# Shaping a nanobody against a DsrH family protein

The target was a DsrH family protein from Methanothrix, possibly a single domain of it. The site combined a largely hydrophobic helical face with neighbouring strands and loops, and the binder was a nanobody of 118 residues.

Target sequence: MSSVFILTKPPGNPRAELCLRMLSRNFRLYLLGDGVYNILSGCLGGAEGEIFAFTQDLRERGVSAAGIKELDDYSVMVDDIMDAGSVFAF

Starting nanobody: QVQLVETGGGLVQAGGSLRLSCATSGFTGGFLLEGWYRQAPGKERELVASIIDGGYLHYADSVKGRFTISRDNAKNTISLEMNSLKPDDTAVYYCNIVTRGPRAENNWGQGTQVTVSS

Modelled complex:
């Protein structure tokens, strides 16, 4: 069963580092707000889970999705959080 | 110990207004999600409105332009202002908080009944 991870902190933040170390197979990771900067650090390469970012957050910060799935509203994430067996937010 | 207490439900005529309030207490960290859900008889619980990460707002299509979610930090309340109410808005309304942290915790209030008569 996959776990849902919400990451709001940029690279270098201890909570972001913890989040990324906790990722395993079959995860779903939502990059929210400053969390989208983690795309630029290259730390997400080779991950086996699904990774999502929001168009608004990317545009506001000048970050390219770089192959990350873009979402244009929050409904998918909210539903996923509510339906998941485990949710971790950073 | 965390608590969520909803108030403000009741019976109202179609076209009327109600303001729901959710008093929050006992939470020690920030909130990832703060919201209102509703459940009508025989239907699944559905999201009405949410405050995401303390600032992003989301509304179900059926309530856009009629409902407003807000937070009053001084009073530790999350409110749902409901205008232009329709019979289809009849439901039990639940306050919801998902906490931040390494492990998010999902918390629900007891619910408050809203009944909109035609």
């Amino acid at each position: 069963m996959s776990s849902v991870f919400i990451l709001t902190k940029p690279p270098g933040n201890p909570r972001a580092e913890l989040c990324l170390r906790m990722l395993s197979r079959n995860f779903r990771l939502y990059l929210l707000g400053d969390g989208v900067y983690n795309i630029l650090s290259g730390c997400l390469g080779g991950a086996e889970g699904e990774i999502f970012a929001f168009t608004q957050d990317l545009r506001e910060r000048g970050v390219s999705a770089a192959g990350i799935k873009e979402l244009d509203d929050y409904s998918v994430m909210v539903d996923d959080i509510m339906d998941a067996g485990s949710v971790f937010a950073f | 110990q965390v608590q969520l207490v909803e108030t403000g439900g009741g019976l109202v005529q179609a076209g009327g207004s109600l303001r729901l309030s959710c008093a929050t207490s006992g939470f020690t960290g920030g909130f990832l999600l703060e919201g209102w859900y509703r459940q009508a008889p025989g239907k699944e619980r559905e999201l009405v409105a949410s405050i995401i990460d303390g600032g992003y707002l989301h509304y179900a299509d059926s309530v856009k332009g009629r409902f407003t979610i807000s937070r009053d930090n001084a009073k530790n309340t999350i409110s749902l202002e409901m205008n232009s109410l329709k019979p289809d808005d009849t439901a039990v309304y639940y306050c919801n908080i998902v906490t931040r942290g390494p492990r998010a915790e999902n918390n629900w209030g007891q619910g408050t009944q809203v009944t909109v008569s035609s």

Residues are numbered sequentially along each chain, not by an antibody scheme. No nanobody here was made or assayed, so all structures and binding effects are predictions.

At the start, the binder's CDR1 and CDR2 loops covered target residues including Tyr74, Val78 and Ile81, while CDR3 reached Met82 and Val87. Each round mutated the reference, meaning the best design so far, and was compared with it.

## CDR1 and CDR3 across the helix and strands

Round 1 tried Leu33Tyr in CDR1 and gave a predicted loss. The leucine had rested against target Val78 and Ile81, whereas the tyrosine variant could not be placed reliably. A larger ring with a polar tip may have fitted this greasy surface poorly.

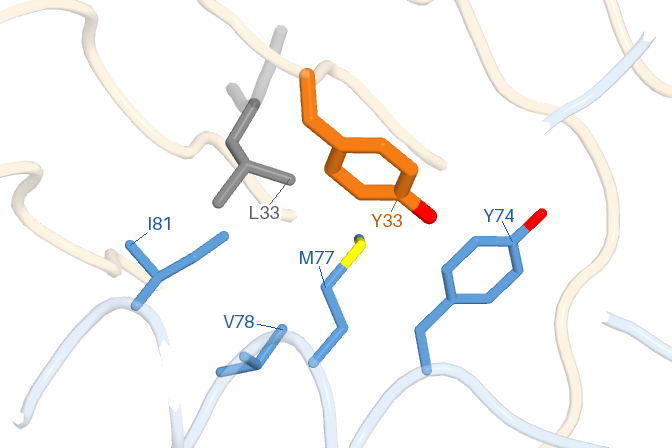
Leu33Tyr beside target Tyr74, Met77, Val78 and Ile81, with the old side chain gray, the new one orange and target residues blue. Each close-up shows one of several predicted models, with close polar atoms joined by dashes; the text follows the consensus of the predictions, so the two can differ.

In round 2, Arg100Met in CDR3 brought a large predicted gain and became the reference. The arginine had only grazed target Thr8, Ala89 and Phe90, while methionine settled against Ala89. An uncharged, flexible chain probably suited this spot better, even though binder Asn106 lost its packing with target Met82.

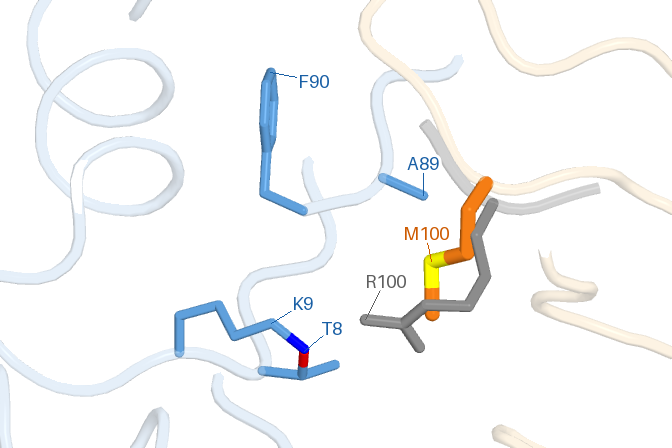
Arg100Met with target Thr8, Lys9, Ala89 and Phe90.

Round 3 paired Gly55Glu in CDR2 with the reversal Met100Arg, for a predicted loss. Neither residue at 55 held a steady target contact. Arginine hydrogen-bonded to target Thr8 and the backbone of Phe90, but binder Val98 let go of Met82. Given round 2, arginine was the likelier culprit despite its new bonds, though glutamate could have contributed.

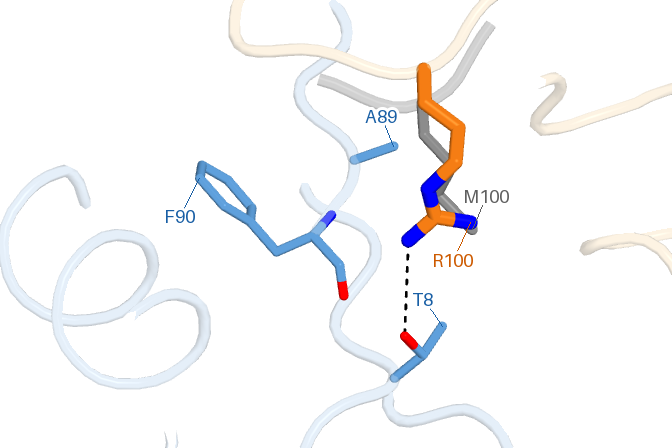
Met100Arg with target Thr8, Ala89 and Phe90.

A predicted loss also followed Asn106Ser in round 4. Both CDR3 side chains merely brushed target Met82, so local contacts explained little. Elsewhere, contacts were reshuffled, and binder Tyr56 lost its hydrogen bond to target Asp57.

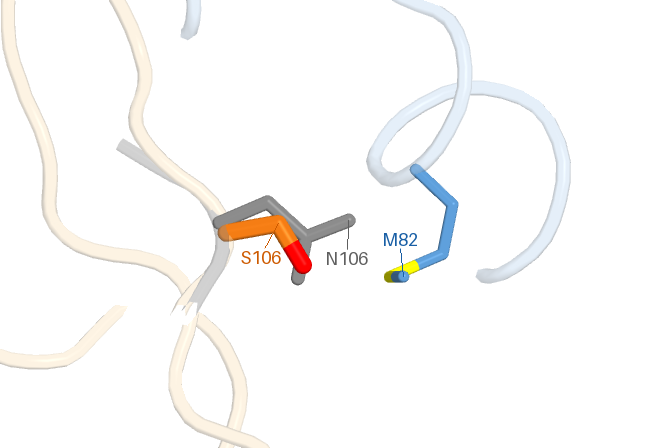
Asn106Ser near target Met82, with the old binder overlaid on the new pose.

Round 5 repeated Leu33Tyr, now alongside Met100, and the predicted loss was large. Leucine's packing with target Val78 and Ile81 again gave way to an uncertain binding position, suggesting the same poor fit in both backgrounds.

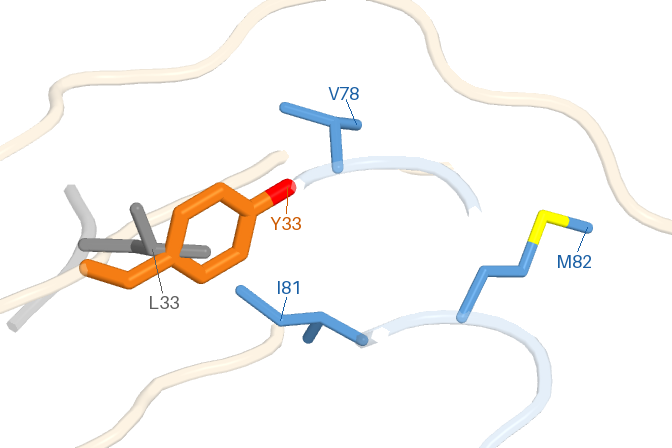
Leu33Tyr with target Val78, Ile81 and Met82.

## CDR3 and the loops beside it

Thr99Gly and Pro102Leu, both in CDR3, produced a large predicted loss in round 6. Position 99 stayed marginal to target Ala89, and Leu102 kept proline's contact with Phe90 while adding Leu18. However, binder Leu33, Tyr56 and Val98 each gave up packing. Adding glycine and removing proline both free the backbone, so the loop may have become too loose.

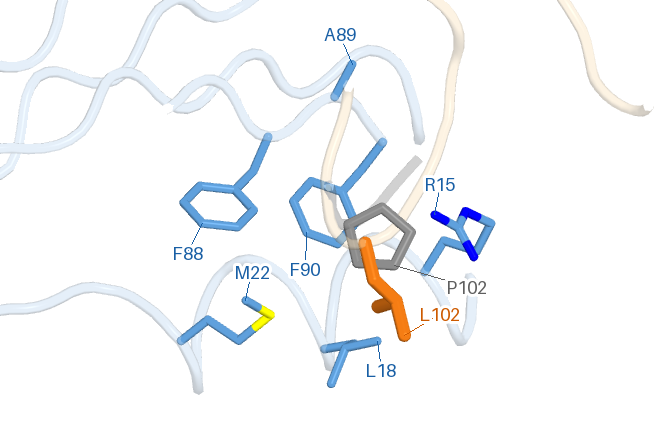
Pro102Leu with target Arg15, Leu18, Met22, Phe88, Ala89 and Phe90.

Round 7 lengthened a CDR3 side chain with Val98Leu, a predicted loss. Valine had touched both target Ile81 and Met82, but leucine kept only Ile81, and binder Tyr56 slipped off target Leu32. The compact valine seemed the better shape.

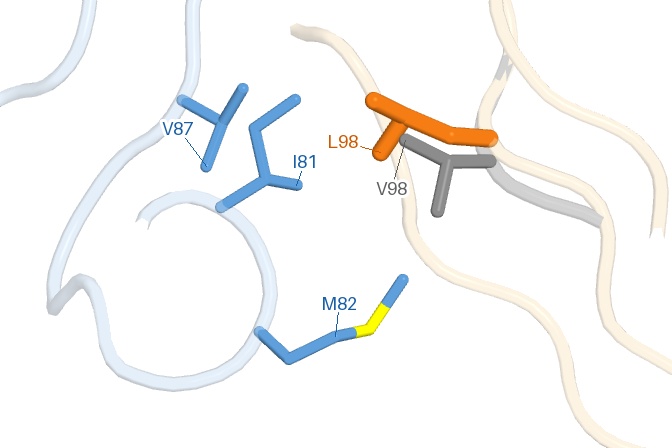
Val98Leu with target Ile81, Met82 and Val87.

For round 8, Leu33Phe in CDR1 and Asp53Pro in CDR2 together meant a predicted loss. Phenylalanine retained target Val78 but not Ile81, while proline added Ile6 to aspartate's contact with target Leu32. The nanobody also shifted on the target. This fitted the earlier trouble with a ring at 33, although the two mutations could not be separated.

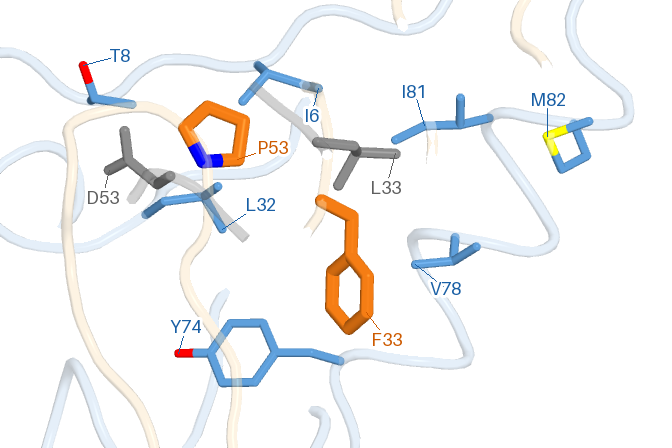
Asp53Pro and Leu33Phe with target Ile6, Thr8, Leu32, Tyr74, Val78, Ile81 and Met82.

Gly101Asp, in round 9, caused a large predicted loss. The CDR3 glycine had made a backbone-to-backbone hydrogen bond with target Ala89, and with aspartate no dependable arrangement emerged. That close approach may have needed glycine's small size or its unusual backbone freedom.

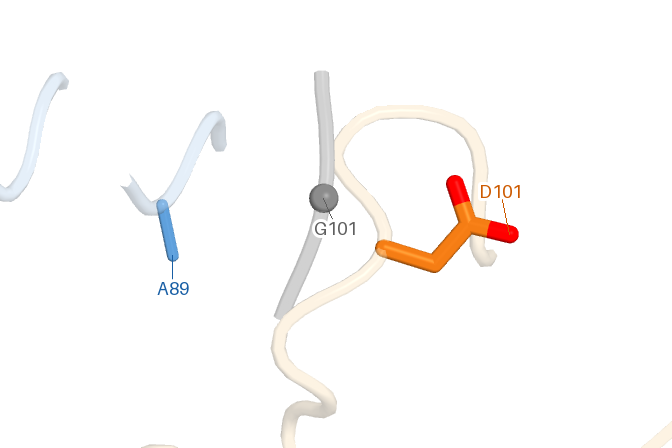
Gly101Asp beside target Ala89.

Round 10 introduced Ala104Lys in CDR3, a predicted gain that became the new reference. Alanine had packed against target Val87 and hydrogen-bonded to it through the backbone. Lysine kept the packing, added Ala84, made its backbone bond with Gly85 instead, and reached the backbone of Ile81, Met82 and Ala84 with side-chain hydrogen bonds. Carbonyl oxygens left exposed at the end of a helix welcome a positive group, which plausibly explained the gain.

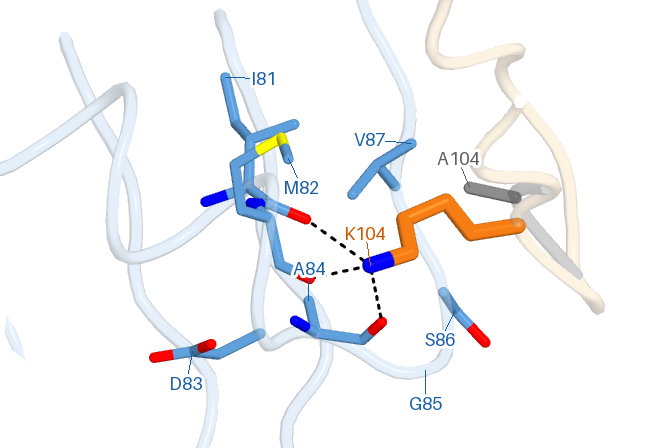
Ala104Lys with target Ile81 through Val87, the old binder overlaid on the new pose.

## CDR2, CDR1 and the hydrophobic face

Round 11 combined Tyr56Trp in CDR2 with Met100Pro in CDR3, and its predicted gain moved the reference again. Tryptophan covered the same target residues as tyrosine: Thr8, Leu32 and Tyr74. Proline gave up Ala89 and only skimmed Val87, while binder Tyr37 gained packing with Met82 and Asn106 bonded to that residue's backbone. A broader ring, a stiffer loop or both could have been responsible.

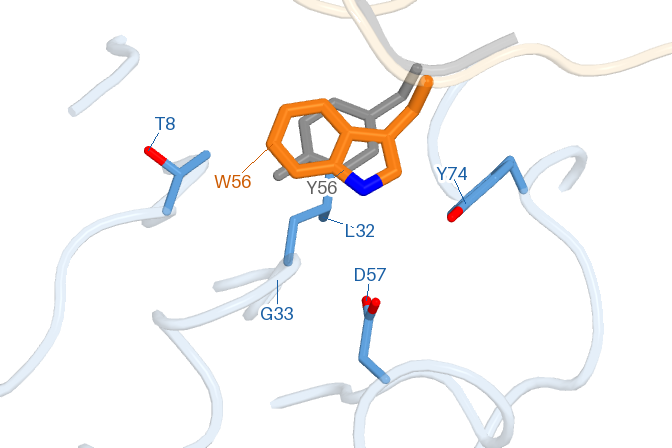
Tyr56Trp with target Thr8, Leu32, Gly33, Asp57 and Tyr74.

Gly30Asp made essentially no predicted difference in round 12 and was not kept. Neither residue at this CDR1 position engaged the target steadily, which probably left the charge little to affect.

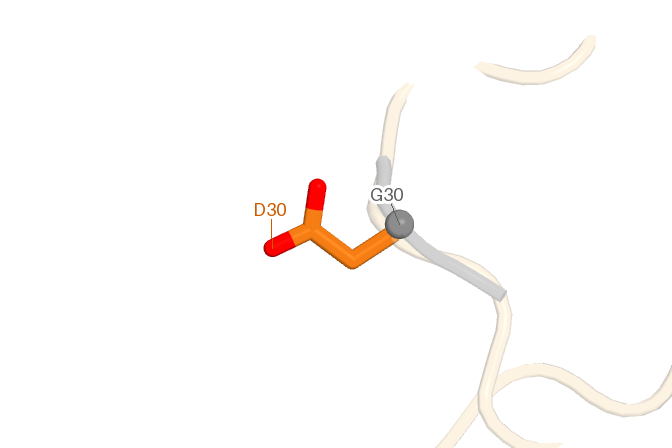
Gly30Asp, with no target residue close enough to draw.

In round 13, the CDR2 pair Ile52Val and Leu57Arg led to a large predicted loss. Isoleucine had spanned target Tyr74, Met77 and Val78, while the shorter valine reached only Met77. Position 57 stayed at the fringe of Tyr74. The missing packing was a plausible cause, but the added charge could not be ruled out.

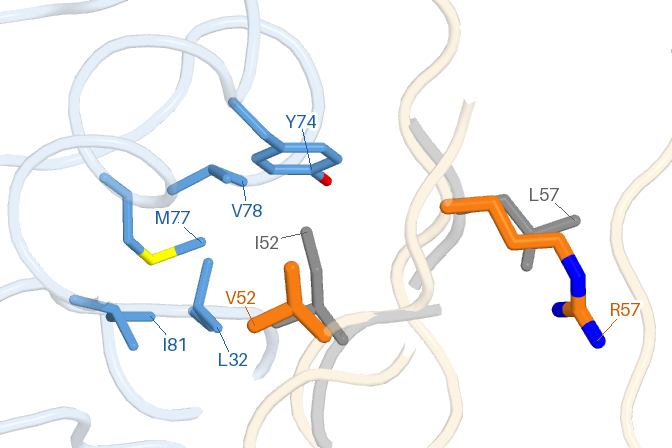
Ile52Val and Leu57Arg with target Leu32, Tyr74, Met77, Val78 and Ile81.

Round 14, Leu32Phe in the binder's CDR1, came out as a predicted loss. Leucine had nestled among target Ile6, Ile81 and Val87, whereas phenylalanine found no lasting contact. The rigid ring apparently could not occupy the same space.

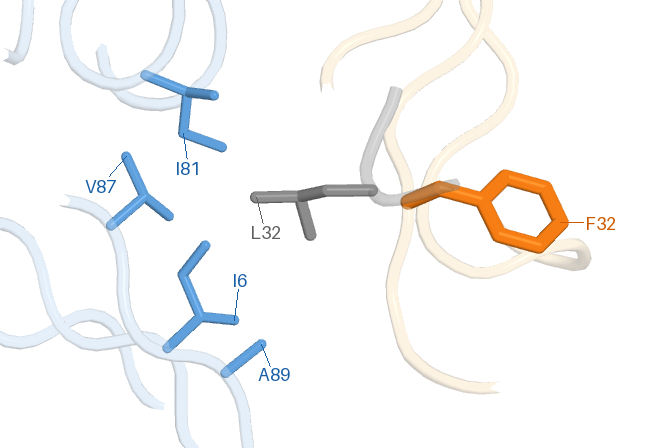
Binder Leu32Phe with target Ile6, Ile81, Val87 and Ala89.

Trp56Tyr and Pro100Lys gave round 15 a large predicted loss. Tyrosine held target Leu32 and Tyr74 but dropped Thr8, and lysine lacked even proline's light touch on Val87. Binder Gly101 and Pro102 lost their backbone bonds to target Val87 and Ser86, and binder Asp61 came near the like-charged target Asp73. Proline may have been holding CDR3 against the strand, though neither mutation was tested alone.

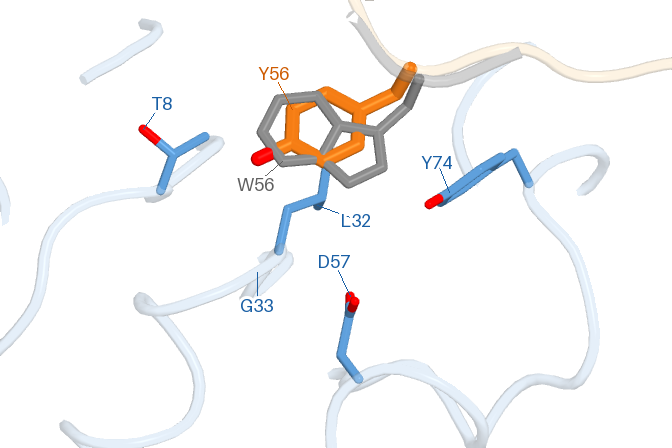
Trp56Tyr with target Thr8, Leu32, Gly33, Asp57 and Tyr74.

Round 16 made Trp56His and Val98Ile, with a predicted loss. Histidine packed against and hydrogen-bonded to target Tyr74 but no longer reached Thr8 or Leu32. Isoleucine added Ile81 to valine's contact with Met82. In CDR1, binder Leu32 lost its packing as Phe31 moved in. The smaller ring, the larger residue at 98 or both may have unsettled the fit.

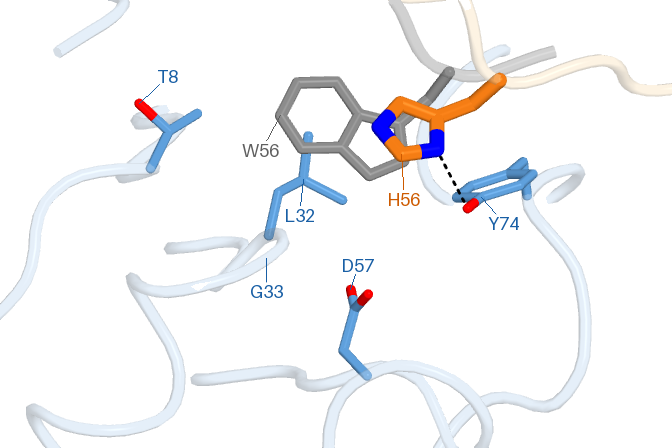
Trp56His with target Thr8, Leu32, Gly33, Asp57 and Tyr74.

With Leu33Ala, round 17 returned a predicted loss. Leucine had by then covered target Val78, Ile81 and Met82, while alanine scarcely reached Ile81. Together with the aromatic variants, this suggested that the position needed a side chain of about leucine's size and shape.

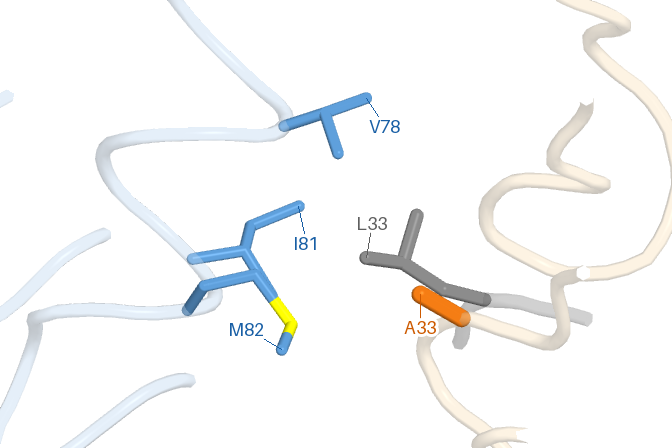
Leu33Ala with target Val78, Ile81 and Met82.

## The whole interface

The best design was the reference from round 11, carrying Tyr56Trp, Arg100Pro (by way of methionine) and Ala104Lys. It showed a large predicted gain over the start, with a confidently modelled interface.

Final nanobody: QVQLVETGGGLVQAGGSLRLSCATSGFTGGFLLEGWYRQAPGKERELVASIIDGGWLHYADSVKGRFTISRDNAKNTISLEMNSLKPDDTAVYYCNIVTPGPRKENNWGQGTQVTVSS

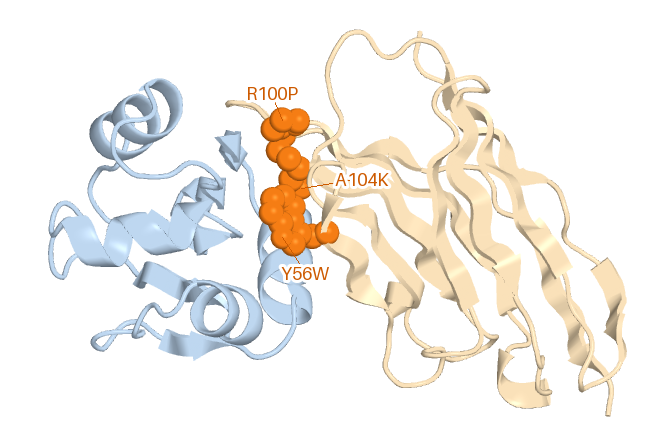
The final complex, with the target pale blue, the binder pale orange and side chains that differ from the start as orange spheres.

## What this target wants from a binder

The predictions favored well-fitted aliphatic side chains on the hydrophobic face. Binder Leu32 lay against target Ile6, Ile81 and Val87, Leu33 against Val78, Ile81 and Met82, and Val98 against Met82. Ile52 and the broad ring of Trp56 covered the region around target Tyr74, although both were only varied alongside other mutations.

Along the target's strand and helix end, the models favored hydrogen bonds to the backbone. Binder Gly101 and Pro102 followed the strand, Lys104 capped the helix, and Asn106 bonded to target Met82. Binder position 100 did best with an uncharged residue, first methionine and then proline in company with Trp56.

The predictions argued against aromatic rings at binder positions 32 and 33, alanine at 33, leucine at 98, aspartate at 101 and serine at 106. Less certainly, they disfavored shortening 52, loosening CDR3 or putting a positive charge at 100. Positive charge was favored at 104, where the target's backbone offered it partners.